# Reshaping a minibinder against a bacterial FHA domain

The target, a bacterial FHA domain-containing protein: MMDEGPLNEAQSVNAAKSSSRRIGRFVIEIMNGPEDGRIIECREFPITIGRASDNIVHLPYDHLISRHHATIEREGDSLTLTDLKSTNGTFFREHKVQGQVAIDLNKLLRVGATLLTVRLRSVKG

The starting minibinder, 66 residues long: MTKEEFFELLKKYVSEREARSFKRIWEKQDPEDWKEAFTVFLNYYVPDAAQAEELLKMFDEFLENQ

The two are predicted to dock like this:
């Protein structure tokens, strides 16, 4: 019996495992500006945010964002937003981040002029 | 005031694209976050402080009716 031909079960399992390994559990959604609605897959931590092209969340259209503005790190079951001494600040829940703060999924963050959220994608076991 | 009426009001102060961007926030975010998001929006797109204050007052009234 051909193991590979029209099989979908092995491919489905491999696709699920590949999806989990490649994209992780987290995405960033841009909530305003020229890239409003864009989803950025975050395959690893820290999630880097800034105007420079080496950031995972690359925001070249934001005039108020620093080249390396902020990061999001995973610490156990929580996410931590760190401001990298940005010129115009990083904000969460109406407060300017002083160093770092724990954040919640699906809640607005602001870096420069950009509003964004951290969201979960499909979780694969 | 309905969401649709507030959206039409907002378009008198900002571009339609900017207004739709904020409308998407209230479609995807919990009501507890709407005022903070709107304040950020106003700081960015409505530089005239009197207009921003007027819009925030109207938004507060809209929220009270939800």
């Amino acid at each position: 019996m051909m193991d590979e031909g029209p099989l979908n079960e092995a491919q489905s399992v491999n696709a699920a495992k590949s999806s989990s390994r490649r994209i992780g559990r987290f995405v960033i959604e841009i909530m305003n500006g020229p890239e409003d609605g864009r989803i950025i897959e975050c395959r690893e931590f820290p999630i880097t945010i800034g105007r420079a092209s080496d950031n995972i969340v690359h925001l070249p259209y934001d005039h108020l964002i620093s080249r390396h503005h902020a990061t999001i790190e995973r610490e156990g079951d929580s996410l931590t937003l760190t401001d990298l001494k940005s010129t115009n600040g990083t904000f969460f829940r109406e407060h300017k981040v002083q160093g770092q703060v724990a954040i919640d999924l699906n809640k607005l963050l602001r870096v420069g002029a950009t509003l964004l959220t951290v969201r979960l994608r499909s979780v694969k076991g | 005031m309905t969401k649709e009426e507030f959206f039409e009001l907002l378009k008198k102060y900002v571009s339609e694209r900017e207004a739709r961007s904020f409308k998407r926030i209230w479609e995807k975010q919990d009501p507890e976050d709407w005022k903070e998001a709107f304040t950020v929006f106003l700081n960015y797109y409505v530089p005239d402080a009197a207009q921003a204050e007027e819009l925030l007052k109207m938004f507060d009234e809209f929220l009270e009716n939800q």

Let's look at the site. The target offers a hydrophobic patch, including M31, L108 and L115, bordered by acidic E29 and D36, basic R93, K107 and R110, and a loop carrying N32 and G33. The binder meets it with helices 2 and 3.

Every structure and binding effect here is computed, not measured. We compare each candidate with the template, the best design so far, and its changes carry forward only if it becomes the new template.

## S21→E/T39→N

With S21→E/T39→N, predicted affinity is much higher, and we have a new template. In helix 2, serine hydrogen-bonds to the backbone of target M31; the longer glutamate bonds to the G33 backbone instead and still rests against N32, despite the like charge of target D36 nearby. Position 39 has no steady contact either way, so E21 seems the likelier contributor, though the changes come together.

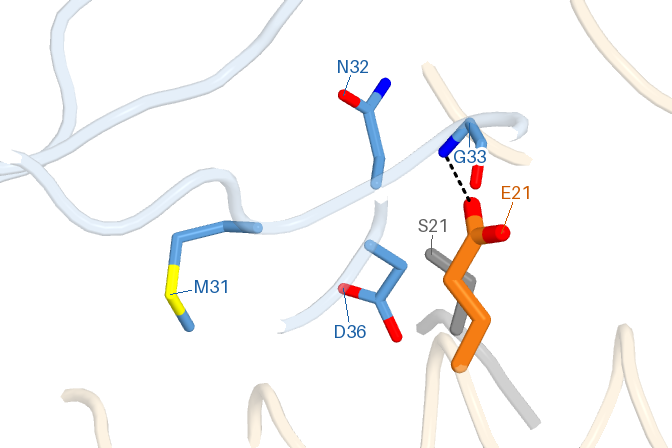
S21→E, old side chain in gray and new in orange, with target M31, N32, G33 and D36 in blue. The close-ups each come from a single predicted structure, whose polar contacts are dashed; some don't hold up in repeat predictions, and the text doesn't count them.

## V40→L/Y44→I

V40→L/Y44→I is favored by the calculation and becomes the template. Both positions lie in helix 3. Leucine trades valine's contact with target L115 for L108 and R110, while isoleucine keeps tyrosine's contact with A113 and adds R110 and L115. Together, these aliphatic side chains plausibly cover the hydrophobic patch better.

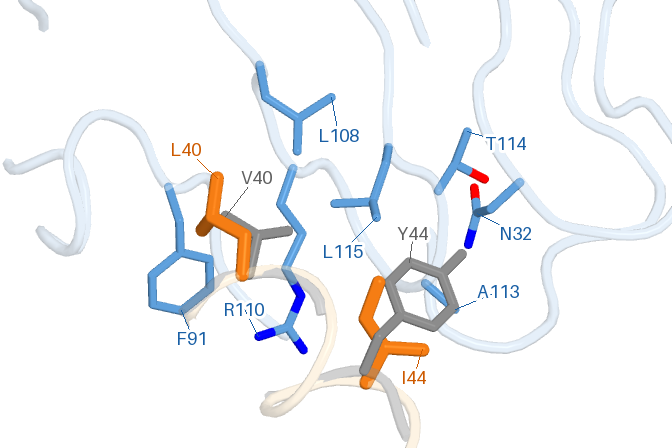
V40→L/Y44→I near target L108, R110, A113 and L115, with the old binder laid onto the new pose.

## K28→V/E32→D

K28→V/E32→D is predicted to be tolerated, with no real gain, so the template stays. Valine gives up lysine's salt bridge to target E29 and only grazes M31. The shorter aspartate loses the bridge to target K107. Apparently neither ion pair is essential.

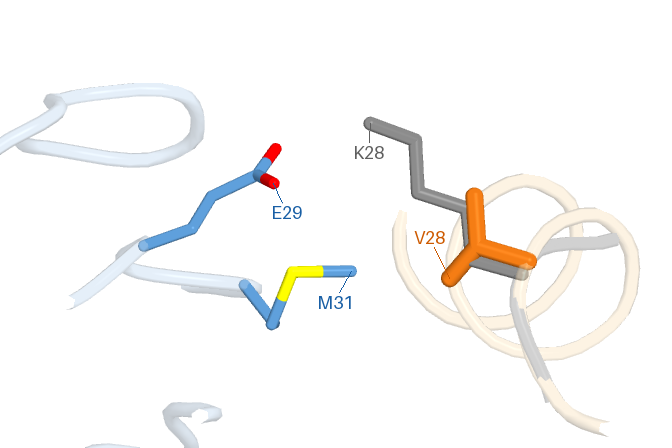
K28→V beside target E29 and M31.

## E21→A/A37→Q

For E21→A/A37→Q, predicted affinity is much lower. Alanine still touches target N32, but its methyl group cannot hydrogen-bond to G33. Meanwhile, glutamine presses a polar side chain against target L108, which A37 only brushes. Either could be costly.

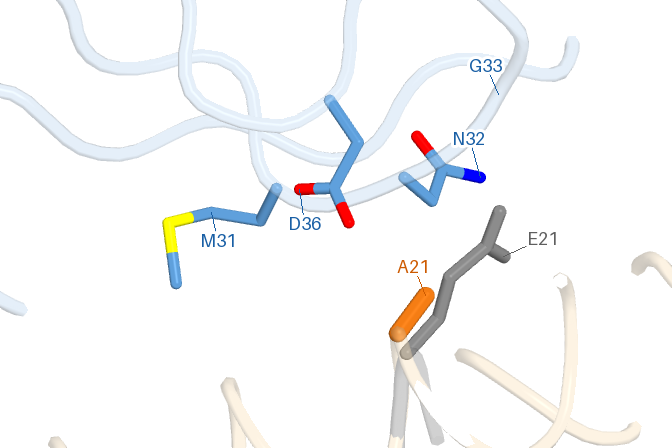
E21→A with target M31, N32, G33 and D36.

## L40→A/I44→Y

We expect L40→A/I44→Y to be a much weaker binder. Alanine touches target E94 and L115 in place of L108 and R110, and tyrosine retains only A113. Binder Y45 gains a hydrogen bond to the target's G33 backbone, but that apparently cannot offset the thinner packing.

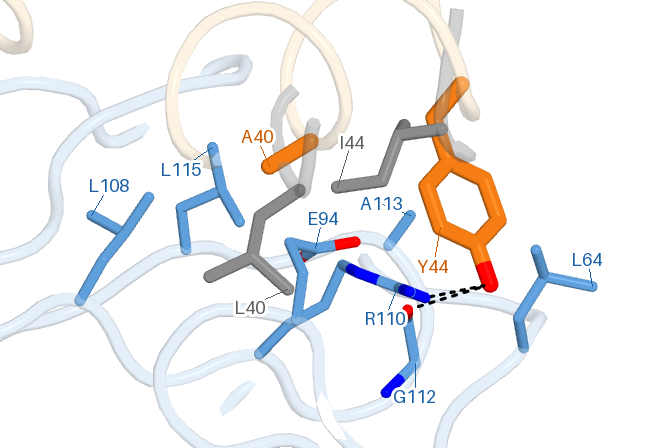
L40→A/I44→Y among target E94, L108, R110, A113 and L115.

## Q29→E/Y45→F

The calculation strongly disfavors Q29→E/Y45→F. In the template, the binder's loop residue Q29 hydrogen-bonds to the backbone of target N106, and Y45 to target N32. Glutamate and phenylalanine both lack the original side-chain donors. That may matter, but the candidate cannot be docked reliably, so its contacts are unknown.

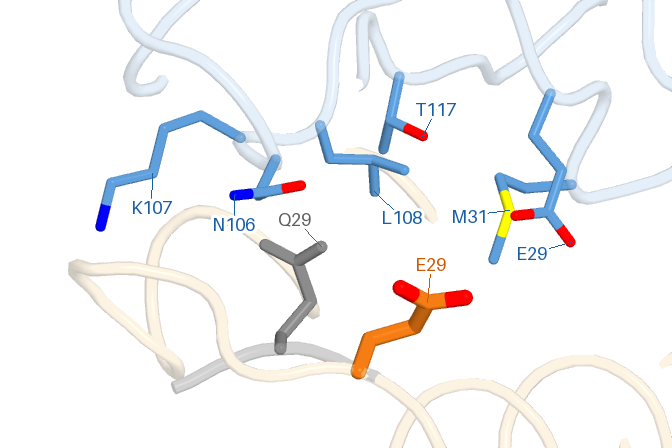
Q29→E laid onto the template's pose, near target M31, N106, K107 and L108.

## K28→W/Y45→S

K28→W/Y45→S is predicted to be very damaging. Tryptophan lies against target M31 and R119, replacing the salt bridge to target E29, and serine loses tyrosine's bond to N32. Since losing that bridge is tolerated in K28→V/E32→D, suspicion falls on tryptophan's bulk or the missing tyrosine.

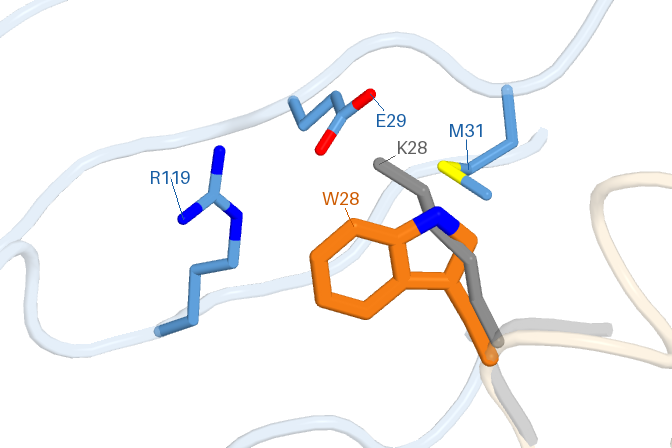
K28→W with target E29, M31 and R119.

## R17→E/I25→L

Predicted affinity is lower for R17→E/I25→L. Arginine only skims target G33, and glutamate finds no lasting partner. Leucine keeps isoleucine's contacts with target M31 and L108 and adds L115, but binder R24 loses its salt bridge to target E29, and E21 its packing against N32. The altered shape may unsettle helix 2.

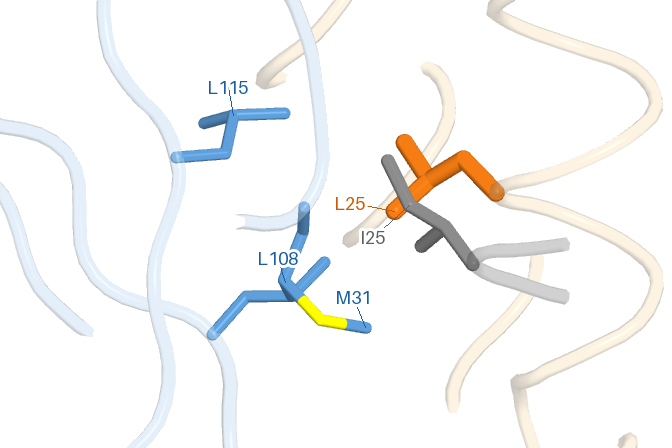
I25→L against target M31, L108 and L115.

## E21→Y/F41→M

E21→Y/F41→M is expected to be a weaker binder. Tyrosine preserves the hydrogen bond to target G33 and lies against N32 and D36 without charge repulsion. Methionine packs against target L115, which phenylalanine hardly reaches. These contacts don't explain the decline.

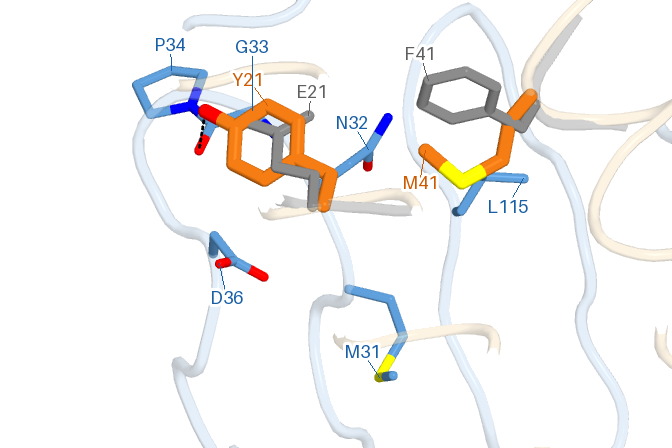
E21→Y/F41→M with target N32, G33, D36 and L115.

## R24→T/Q29→L

With R24→T/Q29→L, predicted affinity is far lower. Arginine forms salt bridges with target E29 and D36, bonds to the I30 backbone and lies against M31; short, neutral threonine does none of this. Leucine also forfeits the bond to target N106. Stripping out this polar network is the likely cause.

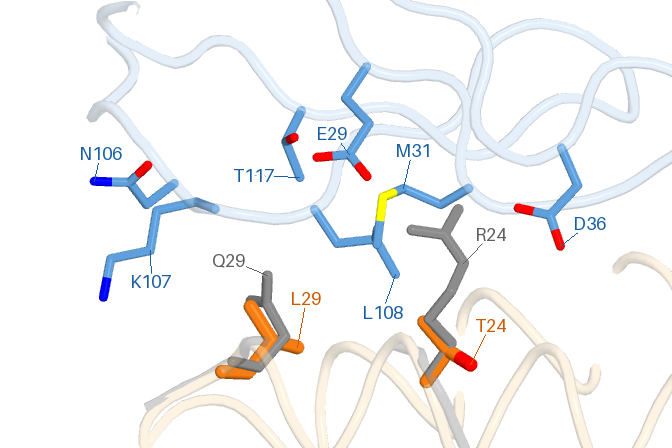
R24→T/Q29→L near target E29, M31, D36 and N106.

## N43→G/I44→V

N43→G/I44→V is predicted to be advantageous and becomes the template. Asparagine makes only glancing contact with target R110, whereas glycine hydrogen-bonds to it through the binder's backbone. Valine keeps isoleucine's partners, and binder L40 and F41 now pack against target F91 and L115, respectively. Smaller side chains may let helix 3 settle closer.

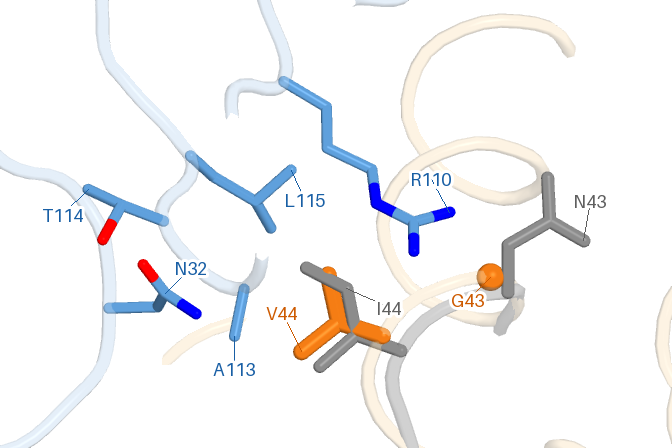
N43→G/I44→V beside target R110, A113 and L115.

## E21→A/Y45→M

The calculation disfavors E21→A/Y45→M. In this template, E21 and Y45 both hydrogen-bond to the backbone of target G33, and Y45 also bonds to N32. Alanine keeps only its packing against N32, and methionine scarcely meets that residue. Nonpolar replacements seem a poor match for this loop.

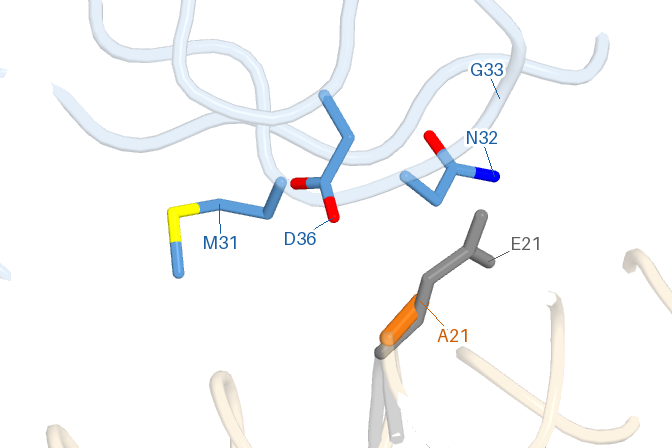
E21→A with target M31, N32, G33 and D36.

## R17→E/G43→A

For R17→E/G43→A, predicted affinity is lower. Glutamate again loses arginine's faint contact with target G33, and alanine loses the backbone bond to target R110. Even a methyl group may obstruct that approach, although both candidates carrying R17→E decline, so the charge reversal could contribute.

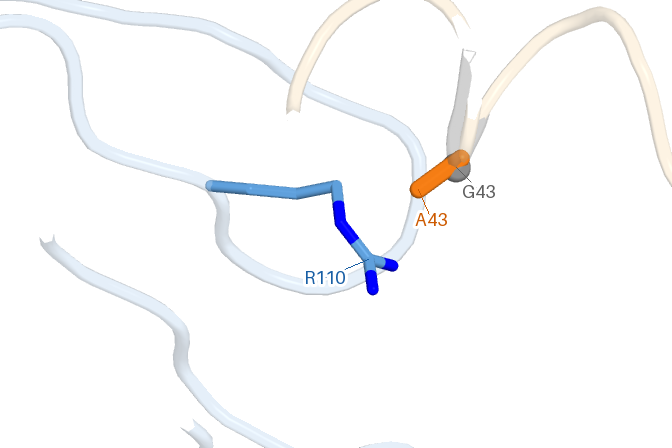
G43→A next to target R110.

## K35→F/A37→F

K35→F/A37→F is expected to be a far weaker binder. The rings press against target E94 and L108, respectively, where the original residues barely make contact. Binder R24, however, loses its salt bridge to target E29 and its bond to the I30 backbone. Extra bulk on helix 3 may shift the binder's seating.

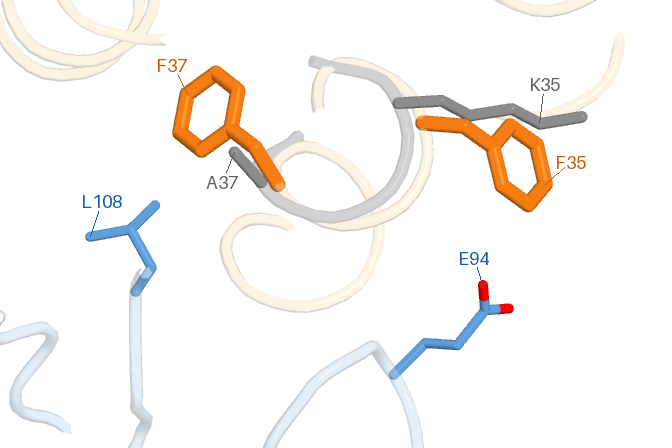
K35→F/A37→F with target E94 and L108.

## K35→S/L40→F

K35→S/L40→F is strongly disfavored by the calculation. Serine gives up a marginal contact with target E94. Phenylalanine keeps leucine's partners, target F91, L108 and L109, and spreads to F92, E94, R110 and L115, while binder F41 loses its packing against L115. The wider footprint may reflect crowding.

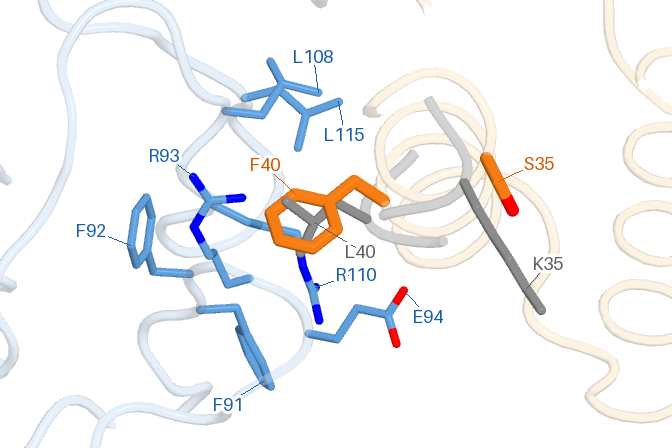
K35→S/L40→F among target F91, F92, E94, L108, R110 and L115.

## E32→Q/F41→T

We see much lower predicted affinity for E32→Q/F41→T. Neutral glutamine loses the salt bridge to target K107, though that loss is tolerated in K28→V/E32→D. Threonine still touches target L115, but binder R24 loses contact with I30 and M31, and Q29 its bond to N106. Perhaps the phenylalanine ring helps support the wider interface.

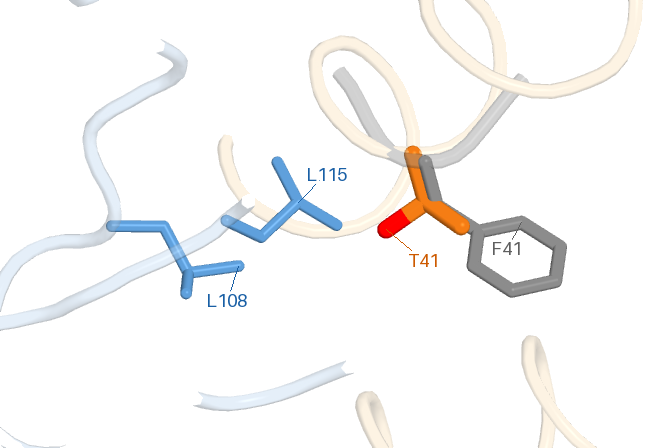
F41→T near target L108 and L115.

## E21→K/L40→M

E21→K/L40→M is predicted to be highly damaging. Lysine looks complementary to target D36, yet only grazes it and loses the G33 hydrogen bond. Methionine keeps leucine's contacts and extends to target R110 and L115, while binder F41 loses its packing against L115 and G43 its bond to R110. The longer side chain may displace its neighbors.

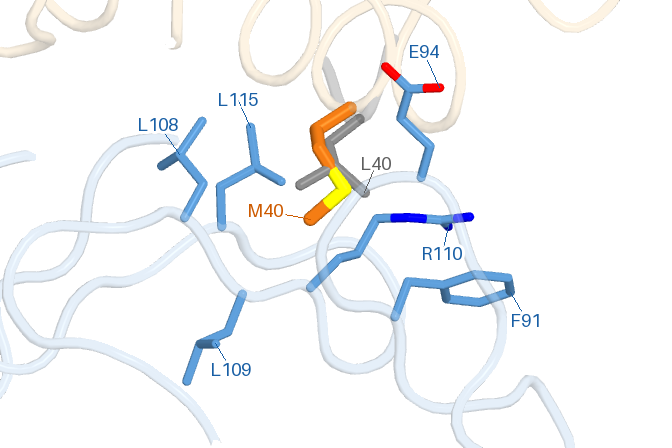
L40→M among target F91, L108, L109, R110 and L115.

## S21→E/T39→N/V40→L/N43→G/Y44→V

The best design overall carries these five changes. Its predicted affinity is much higher than the starting binder's, and its interface is modelled with confidence.

Its sequence: MTKEEFFELLKKYVSEREAREFKRIWEKQDPEDWKEAFNLFLGVYVPDAAQAEELLKMFDEFLENQ

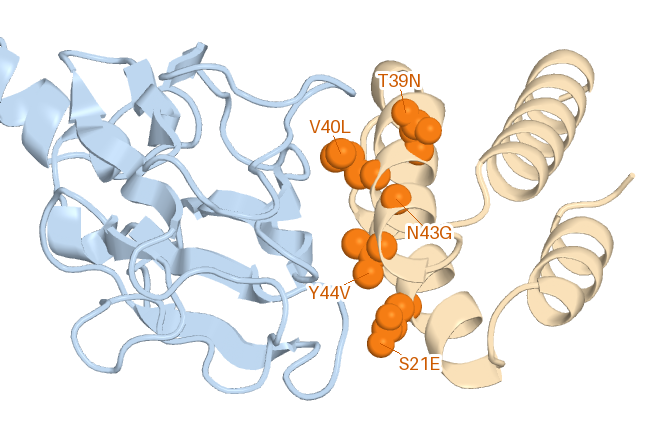
The whole final complex, target in pale blue and binder in pale orange, with side chains that differ from the start as orange spheres.

So what does this target want? Because the changes come in pairs, preferences at single positions remain inferences. Over the hydrophobic patch, the predictions favor moderately sized aliphatic residues: binder I25 against target M31 and L108, L40 against F91, L108 and L109, and V44 against R110, A113 and L115. They also favor phenylalanine at binder position 41, against target L115, and glycine at 43, whose backbone bonds to target R110.

Around the patch, they favor well-placed polar groups: binder R24 bridging target E29 and D36, binder E21 and Y45 bonding to the target's N32–G33 loop, and binder Q29 bonding to the N106 backbone. The salt bridges from binder K28 and E32 appear more dispensable.

The predictions argue against removing those hydrogen-bonding groups, adding bulk at binder positions 37 or 43, swapping leucine at 40 for alanine, phenylalanine or methionine, and restoring tyrosine at 44. Extra contacts are not enough: several disfavored candidates gain them locally while losing others elsewhere.